# Fitting a nanobody to a putative pterin-4-alpha-carbinolamine dehydratase

The surface to be covered combines helix, β-strand and loop, with both nonpolar and charged side chains. It belongs to a putative pterin-4-alpha-carbinolamine dehydratase from Actinomycetes, and the binder is a 122-residue nanobody. All structures and binding effects described here are inferred by computation, not observed.

Target sequence: MPAGWTESERPSLLHRRFEFDDYDETRRFLAFLESLSKELGLYPDLSFARTHVRVTVHGPDGGAVGAEEREFAARAGAFSSKEVV

Starting nanobody: QVQLVESGGGLVQPGGSLRLSCAASGFGLVIINMGWYRQAPGKQRELVARFDNLGPTVYADSVKGRFTISGDNAKNTVYLQMNSLKPEDTAVYYCNAQAKRLENLGEEYDYWGQGTQVTVSS

Co-folded model of the target and the binder:
């Protein structure tokens, strides 16, 4: 289970709210998700504001969340780079 | 397959209140803003209120002080609280969303709900 995510079973999905310091960082995250989605072939639903993005990753065709969805979640979570130490 | 689902319409007496809801869903959907438009018989569709994630909230002059738009970013949902309703508010109310898709953030799309009837009469 990727850290920071909430998993639901009915429907099967992963959900996480990402917080950012400013709009520039939020925009960079959206661009990162575009690239990640193209790489993995997974297209979650998003909502965003100036300093946050909510990401919902569904299982395929309404099915169960599997390894590919969990990889997306883990890599999305790594974006903050934990503030690049 | 983007869907906008409206609810909350109905019949109400003058001076009454209704709360409309609209939830957007779809794979790869990135909501930029959402709003409510209305169309009365024989009239053009007009903006009622628009909730922008990045900009100011906008209201039509005819509803200022009576209607309040708000958003629930956790659910890709927008609400319209309609108070002090008048017969002139009778219309079909449509939800609209401007959105991008993760397949190409360079493109924007407009999506519309099916509409919900609001009728204000004695």
């Amino acid at each position: 289970m990727p850290a920071g995510w909430t998993e639901s079973e009915r429907p099967s999905l992963l959900h996480r709210r990402f917080e950012f310091d400013d709009y520039d960082e939020t925009r960079r995250f959206l661009a990162f998700l575009e690239s990640l989605s193209k790489e993995l072939g997974l297209y979650p639903d998003l909502s965003f504001a100036r300093t946050h993005v909510r990401v919902t990753v569904h299982g395929p065709d309404g099915g169960a969340v599997g390894a590919e969805e969990r990889e997306f979640a883990a890599r999305a979570g790594a974006f903050s780079s934990k503030e690049v130490v | 397959q983007v869907q906008l689902v409206e609810s909350g319409g109905g019949l109400v007496q003058p001076g009454g209140s209704l709360r409309l809801s609209c939830a957007a869903s779809g794979f790869g959907l990135v909501i930029i803003n959402m709003g409510w438009y209305r169309q009365a018989p024989g009239k053009q569709r007009e903006l009622v209120a628009r909730f922008d994630n990045l900009g100011p909230t906008v209201y039509a002059d005819s509803v200022k002080g009576r209607f309040t738009i708000s958003g629930d970013n956790a659910k890709n949902t927008v609400y319209l609280q309609m108070n002090s309703l008048k017969p002139e508010d009778t219309a079909v109310y449509y939800c609209n969303a401007q959105a991008k898709r993760l397949e190409n953030l360079g493109e924007e799309y407009d999506y519309w709900g099916q509409g919900t009837q609001v009728t204000v009469s004695s």

Residues are numbered sequentially along each chain, not by an antibody scheme. Each variant is made from the working design, the best so far, and compared with it. The starting nanobody has no reliably modelled position on the target.

## 1. Gly28 to Lys

In a word, the prediction for Gly28 to Lys in the binder's CDR1 loop is worse. Neither version settles into a trustworthy pose, so no contact explains the difference. Gly28 stays.

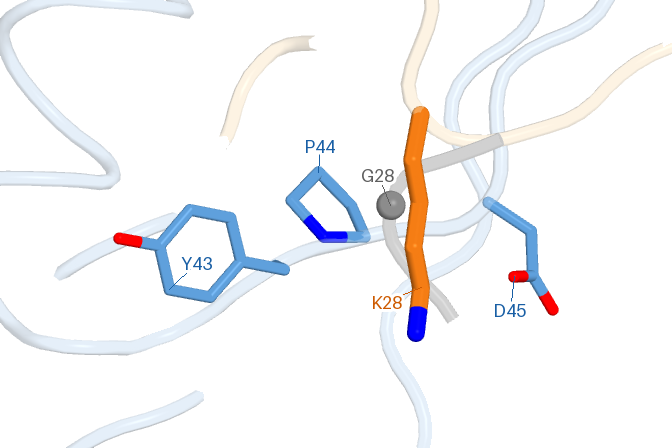
Gly28 to Lys near target Tyr43, Pro44 and Asp45, with the old side chain gray, the new one orange and target residues blue. Here and below, any dashes link polar atoms that lie close in one sampled model; a bond that most other predictions lack is treated as absent in the text.

## 2. Glu103 to Asp and Leu105 to Tyr

Judged against the working design, Glu103 to Asp with Leu105 to Tyr, both in CDR3, diminishes predicted binding. The placement remains uncertain, and neither the shorter acid nor the aromatic ring can be blamed alone. Both are dropped.

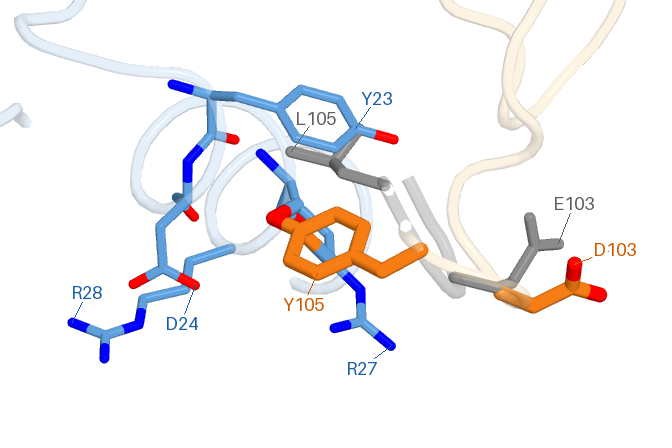
Glu103 to Asp and Leu105 to Tyr near target Tyr23, Asp24, Arg27 and Arg28, with the old binder laid onto the new pose.

## 3. Glu103 to Phe

Predicted affinity after Glu103 to Phe is reduced. A nonpolar ring replaces a CDR3 charge, but there is still no dependable interface to interpret. Glu103 stays.

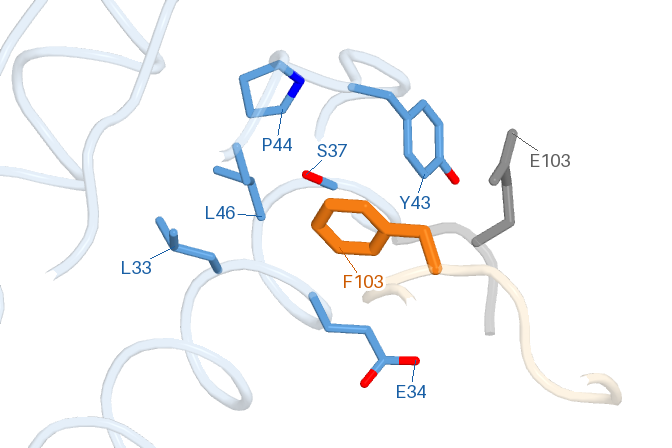
Glu103 to Phe near target Leu33, Glu34, Ser37, Tyr43, Pro44 and Leu46.

## 4. Ile31 to Lys

Following Ile31 to Lys in CDR1, the target is expected to be bound better. A defined pose emerges, with the backbone of binder Lys31 hydrogen-bonded to that of target Leu46, a strand residue. Any amino acid but proline offers the same backbone groups, so this bond does not explain why lysine helps. The variant becomes the working design.

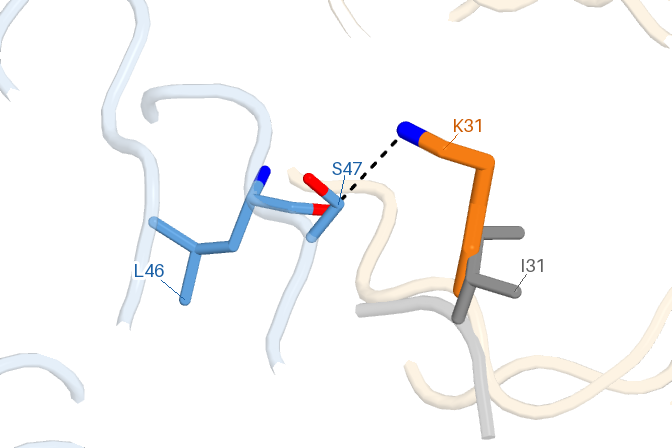
Ile31 to Lys beside target Leu46 and Ser47.

## 5. Phe27 to Arg

For Phe27 to Arg in CDR1, the prediction comes down to one word: better. The phenylalanine rests against target His58, whereas the arginine forms a salt bridge with target Asp61. A long, positive side chain plausibly suits this spot because it can reach a nearby acid. Arg27 is carried forward.

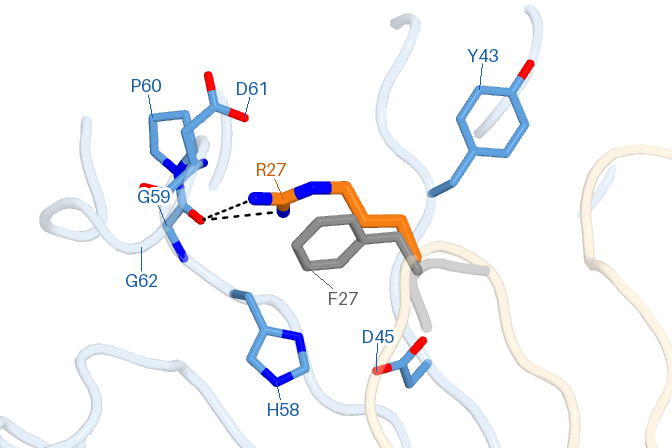
Phe27 to Arg near target Tyr43, Asp45, His58 and Asp61.

## 6. Lys31 to Ile and Ile32 to His

Compared with the working design, Lys31 to Ile together with Ile32 to His improves predicted binding. Lys31 bonds to target Leu46 and leans on Ser47, while the restored isoleucine makes backbone hydrogen bonds with both Leu46 and Phe48. Binder His32 lies against target Phe48, as Ile32 does before it.

Contacts also shift elsewhere. Binder Gly26 gains a hydrogen bond to target Asp45 as binder Asn76 loses one, and binder Asn53 meets target Ala49. Framework Asn73 trades its contact with target Arg54 for a hydrogen bond to Ser47. A better fit along the strand may explain the gain, but neither replacement can take sole credit. Both are kept.

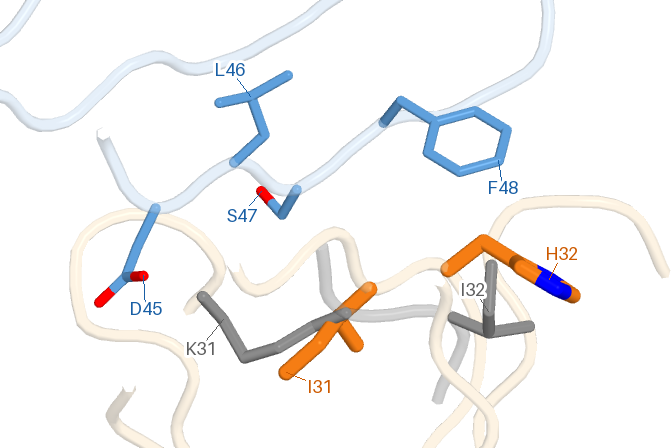
Lys31 to Ile and Ile32 to His beside target Asp45, Leu46, Ser47 and Phe48.

## 7. Leu105 to Met

Computed affinity after Leu105 to Met is greatly reduced. This CDR3 leucine fits against Leu30 and Glu34 on the target's helix. Methionine keeps the Glu34 contacts, including a hydrogen bond from its backbone, but loses Leu30. In CDR1, binder Arg27 gains contact with target His58, but Gly26 and Leu29 lose hydrogen bonds to target Asp45, and Val30 leaves target Leu46. Both side chains are nonpolar, so leucine's branched shape probably matters. Leu105 stays.

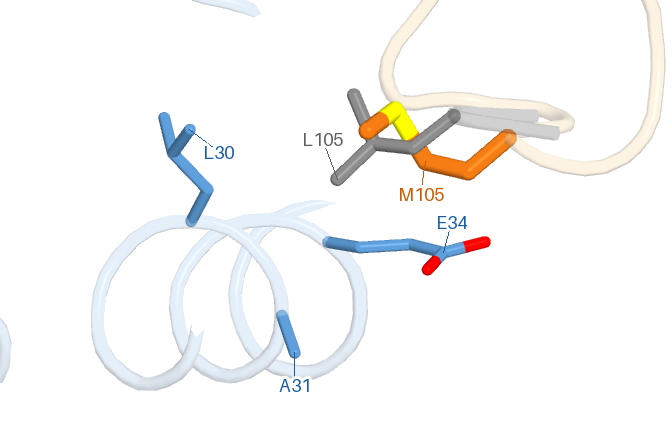
Leu105 to Met beside target Leu30, Ala31 and Glu34.

## 8. Lys100 to Glu

After Lys100 to Glu in CDR3, the target should be bound better, according to the prediction. The lysine has no lasting partner, whereas glutamate forms a salt bridge with the target's Arg27. Reversing the charge probably turns an unfavorable neighbor into an attractive one.

CDR1 adjusts too. The binder's own Arg27 gains a salt bridge with target Asp45 and contact with His58, and binder Val30 meets target Leu30. Binder Gly26 and Gly28 give up hydrogen bonds to Asp45, and Gly28 loses another to Tyr43. Glu100 joins the working design.

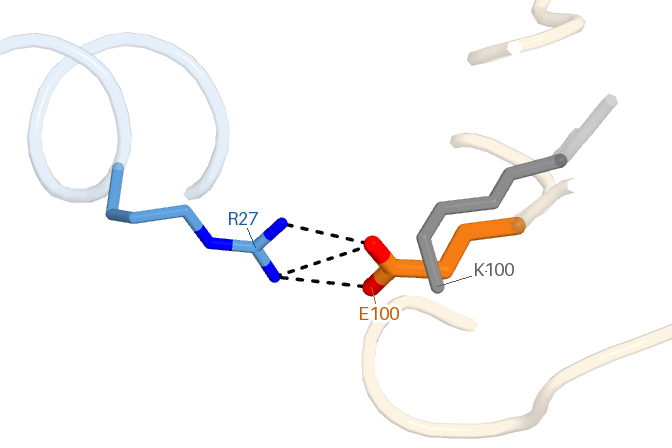
Lys100 to Glu beside target Arg27.

## 9. Arg27 to Phe

Put briefly, the prediction for binder Arg27 to Phe is far worse. Arginine lies against target Tyr43, Asp45 and His58 and pairs its charge with Asp45. Phenylalanine still touches Tyr43 and Asp45 but loses the salt bridge and His58. Binder Asn73 also loses its hydrogen bonds to target Phe48, His52 and Arg54. As in variant 5, a positive charge seems to serve this position better than a ring. Arg27 stays.

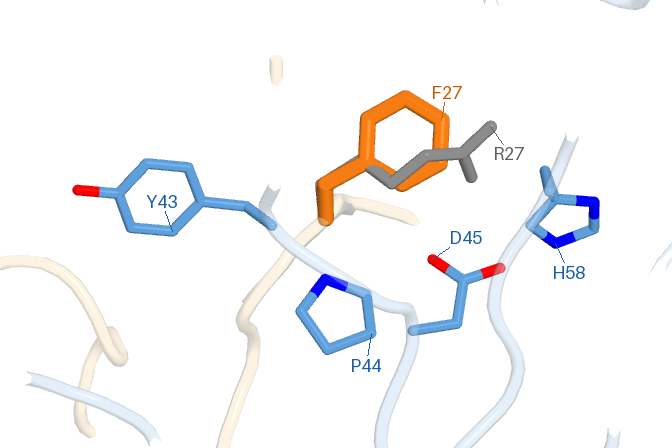
Arg27 to Phe beside target Tyr43, Pro44, Asp45 and His58.

## 10. Val30 to Pro and Leu54 to Asn

Relative to the working design, Val30 to Pro with Leu54 to Asn sharply diminishes predicted binding. Val30 in CDR1 ordinarily touches target Leu30 and Phe48. Leu54 in CDR2 sits against target Tyr23, Phe48 and Arg50, with its backbone hydrogen-bonded to Arg50. The variant has no reliable pose. Proline restricts the backbone and asparagine brings polarity to a largely nonpolar contact, so either could be responsible. Neither is kept.

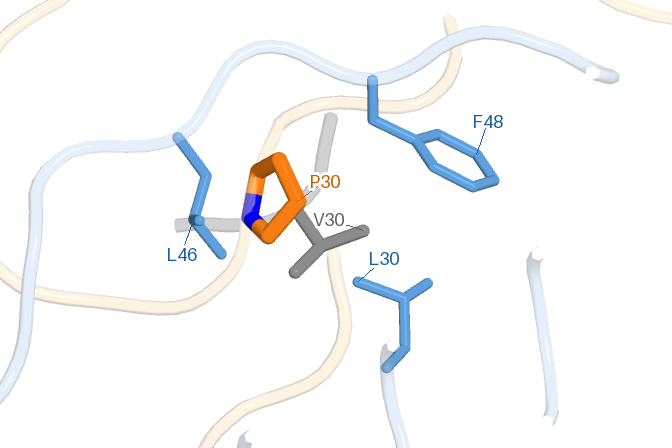
Val30 to Pro near target Leu30, Leu46 and Phe48, with the variant laid onto the earlier pose.

## 11. Arg27 to Phe and His32 to Ala

Modelled affinity after binder Arg27 to Phe and His32 to Ala is much reduced. The salt bridge to target Asp45 and the ring resting on target Phe48 are removed together, and the placement becomes uncertain. Phe27 alone is already very costly in variant 9, so alanine's share is unknown. Both are discarded.

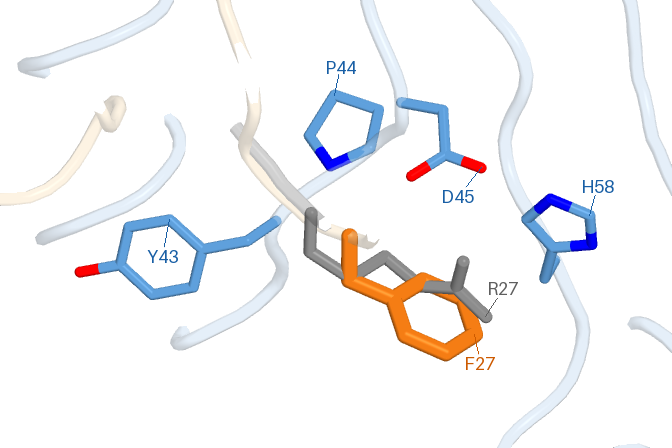
Arg27 to Phe near target Tyr43, Pro44, Asp45 and His58.

## 12. Leu102 to Asp

With Leu102 to Asp, the target is predicted to be bound far less well. This CDR3 leucine nestles among target Leu33, Glu34, Tyr43, Pro44 and Leu46, where helix, loop and strand meet. With aspartate, no convincing pose remains. Burying a short acid in this mostly nonpolar site, next to Glu34, is likely to be costly. Leu102 stays.

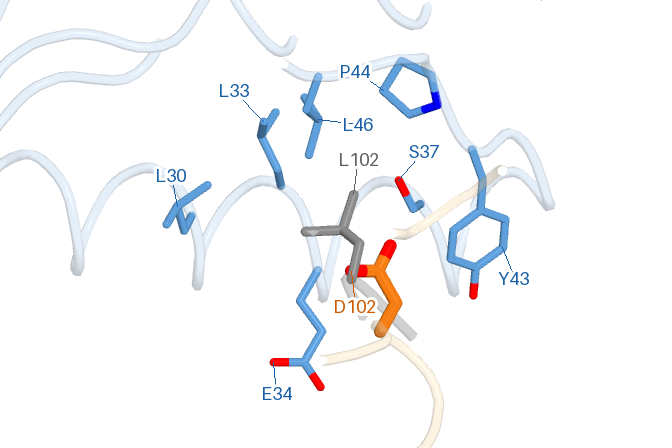
Leu102 to Asp near target Leu33, Glu34, Tyr43, Pro44 and Leu46, with the variant laid onto the earlier pose.

## 13. Glu100 to Arg

Summed up in a word, the prediction for Glu100 to Arg is worse. The salt bridge to target Arg27 disappears, and the new arginine only grazes target Phe48. The CDR1 changes of variant 8 also reverse: Gly26 and Gly28 regain their hydrogen bonds, binder Arg27 loses its Asp45 salt bridge and His58 contact, and Val30 leaves target Leu30. With both lysine and arginine behind glutamate, charge is the likely explanation. Glu100 stays.

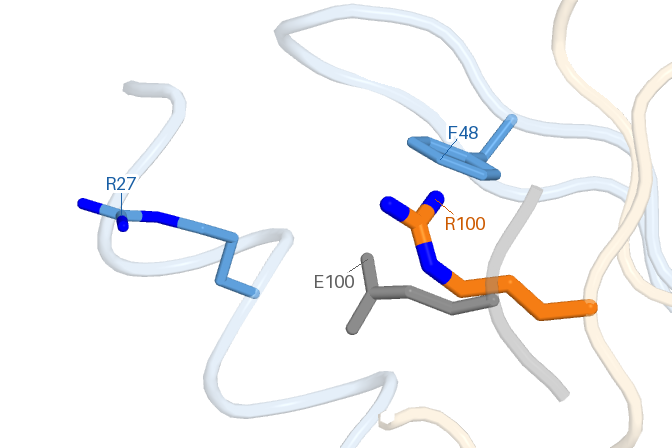
Glu100 to Arg near target Arg27 and Phe48.

## 14. Leu102 to Val

Set against the working design, Leu102 to Val greatly weakens predicted binding. The binder can no longer be placed with assurance. Valine is nonpolar but shorter and branches nearer the backbone, so it probably cannot fill the space between target Leu33, Tyr43 and Leu46. Taken with variant 12, this suggests that the site needs leucine's reach as well as its nonpolar character. Leu102 stays.

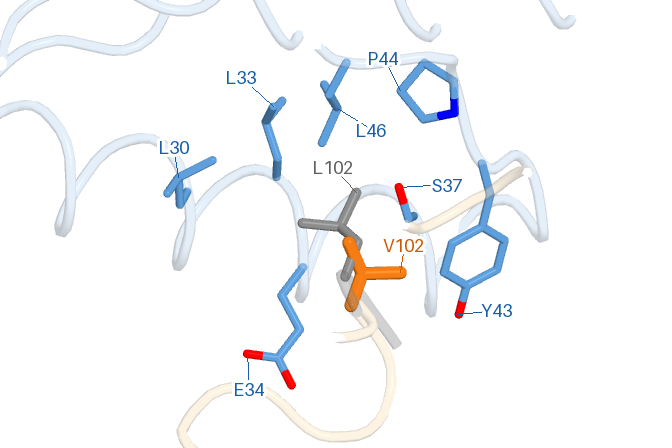
Leu102 to Val near target Leu33, Glu34, Tyr43, Pro44 and Leu46, with the variant laid onto the earlier pose.

## 15. Gly28 to Ile and Leu105 to Asp

Expected affinity after Gly28 to Ile and Leu105 to Asp is sharply reduced. In the working design, Gly28 makes a backbone hydrogen bond with target Pro44, and Leu105 covers target Leu30 and Glu34. The variant has no settled pose. Isoleucine may crowd the close backbone approach, and aspartate may repel Glu34, but the effects cannot be separated. Both are dropped.

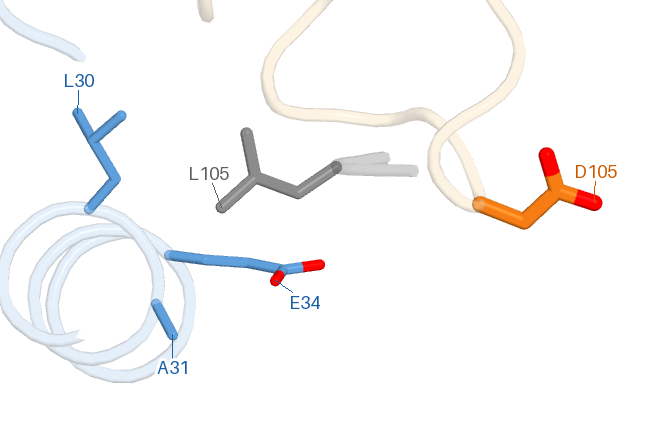
Leu105 to Asp near target Leu30, Ala31 and Glu34, with the variant laid onto the earlier pose.

## 16. Glu103 to Tyr

Following Glu103 to Tyr, the target is expected to be bound far more weakly. The glutamate lies against target Tyr43, and with tyrosine the pose becomes unreliable. That contact does little to explain so large a loss, although phenylalanine also fares poorly in variant 3, hinting that a bulky ring is unsuitable. Glu103 stays.

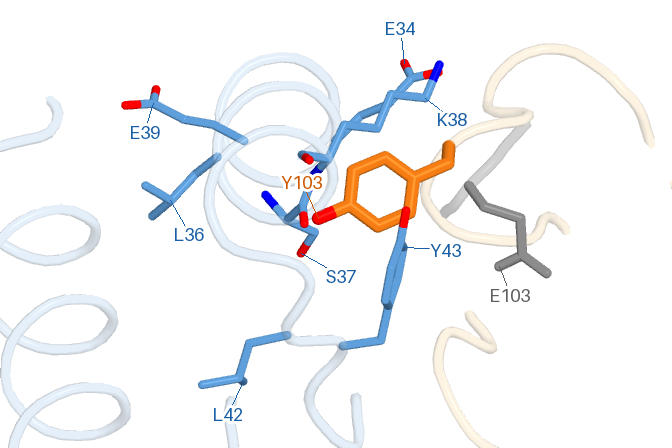
Glu103 to Tyr near target Glu34, Ser37, Lys38 and Tyr43, with the variant laid onto the earlier pose.

## 17. Ile31 to Tyr and Asn104 to Gly

In short, the prediction for Ile31 to Tyr with Asn104 to Gly is much worse. In the working design, Ile31 only brushes target Phe48 and Asn104 only skims target Glu34, yet the variant has no dependable pose. Such light contacts do not account for this. Added bulk in CDR1 or added flexibility in CDR3 might, and neither replacement is kept.

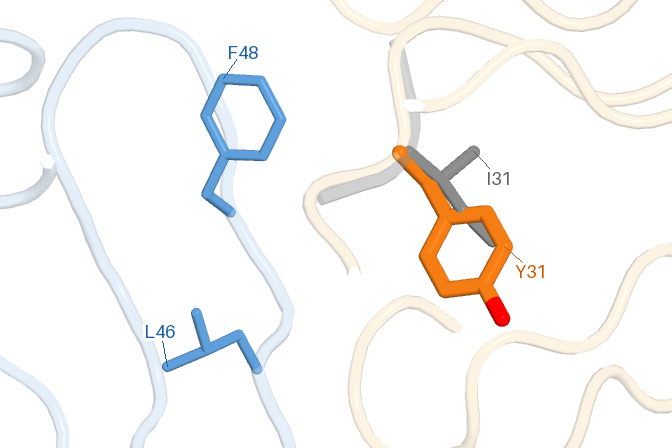
Ile31 to Tyr near target Leu46 and Phe48.

## 18. Asn104 to Asp

Judged against the working design, Asn104 to Asp leaves predicted binding about the same. The two side chains are similar in shape and both make only glancing contact with target Glu34, which may be why the added charge matters little. Asn104 stays.

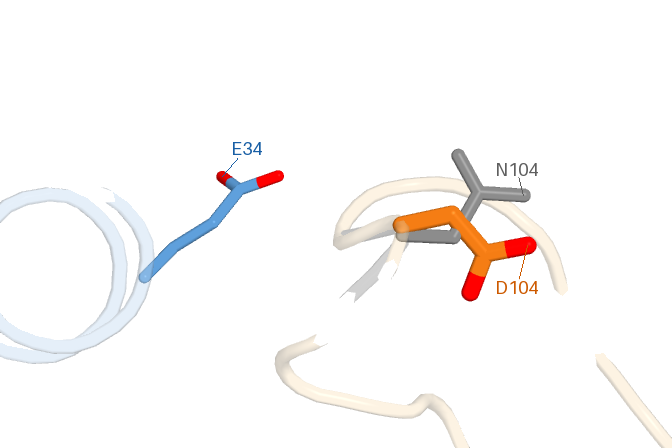
Asn104 to Asp beside target Glu34.

## The resulting design

The best design is variant 8, which carries Phe27 to Arg, Ile32 to His and Lys100 to Glu, with position 31 back at isoleucine. It is predicted to bind far better than the starting nanobody, through a confidently modelled interface.

Final nanobody: QVQLVESGGGLVQPGGSLRLSCAASGRGLVIHNMGWYRQAPGKQRELVARFDNLGPTVYADSVKGRFTISGDNAKNTVYLQMNSLKPEDTAVYYCNAQAERLENLGEEYDYWGQGTQVTVSS

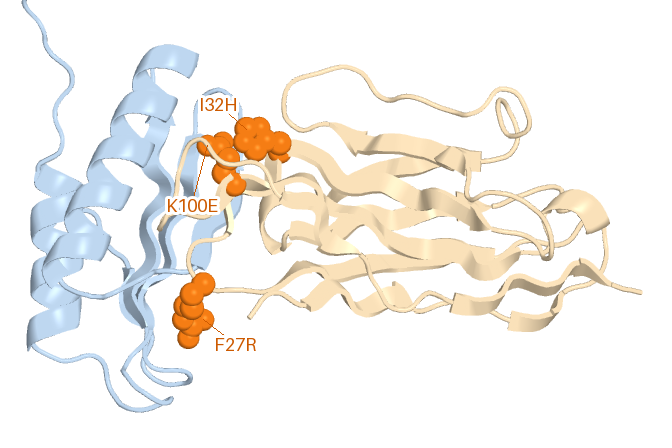
The whole final complex, with the target pale blue, the binder pale orange and side chains that differ from the start as orange spheres.

## What this target wants from a binder

The predictions favor a nonpolar center with matched charges beside it. Binder Leu102 fills the site bordered by target Leu33, Tyr43, Pro44 and Leu46, and binder Leu105 covers target Leu30 and Glu34. Leucine is preferred at both, even over the similar valine at 102 or methionine at 105. Binder position 27 favors arginine, facing target Asp45, while position 100 favors glutamate, facing target Arg27.

Binder Val30, His32 and Leu54 gather around target Phe48, and Gly28 bonds to the backbone of target Pro44, although their individual contributions in this pose are untested. Binder Asn53, Asn73 and Asn76 add hydrogen bonds to the strand's backbone, and Asn73 also reaches target His52 and Arg54. Position 104 accepts asparagine or aspartate.

The predictions argue against phenylalanine at binder position 27, a positive charge at 100, a shorter or acidic side chain at 102, and an aromatic ring at 103.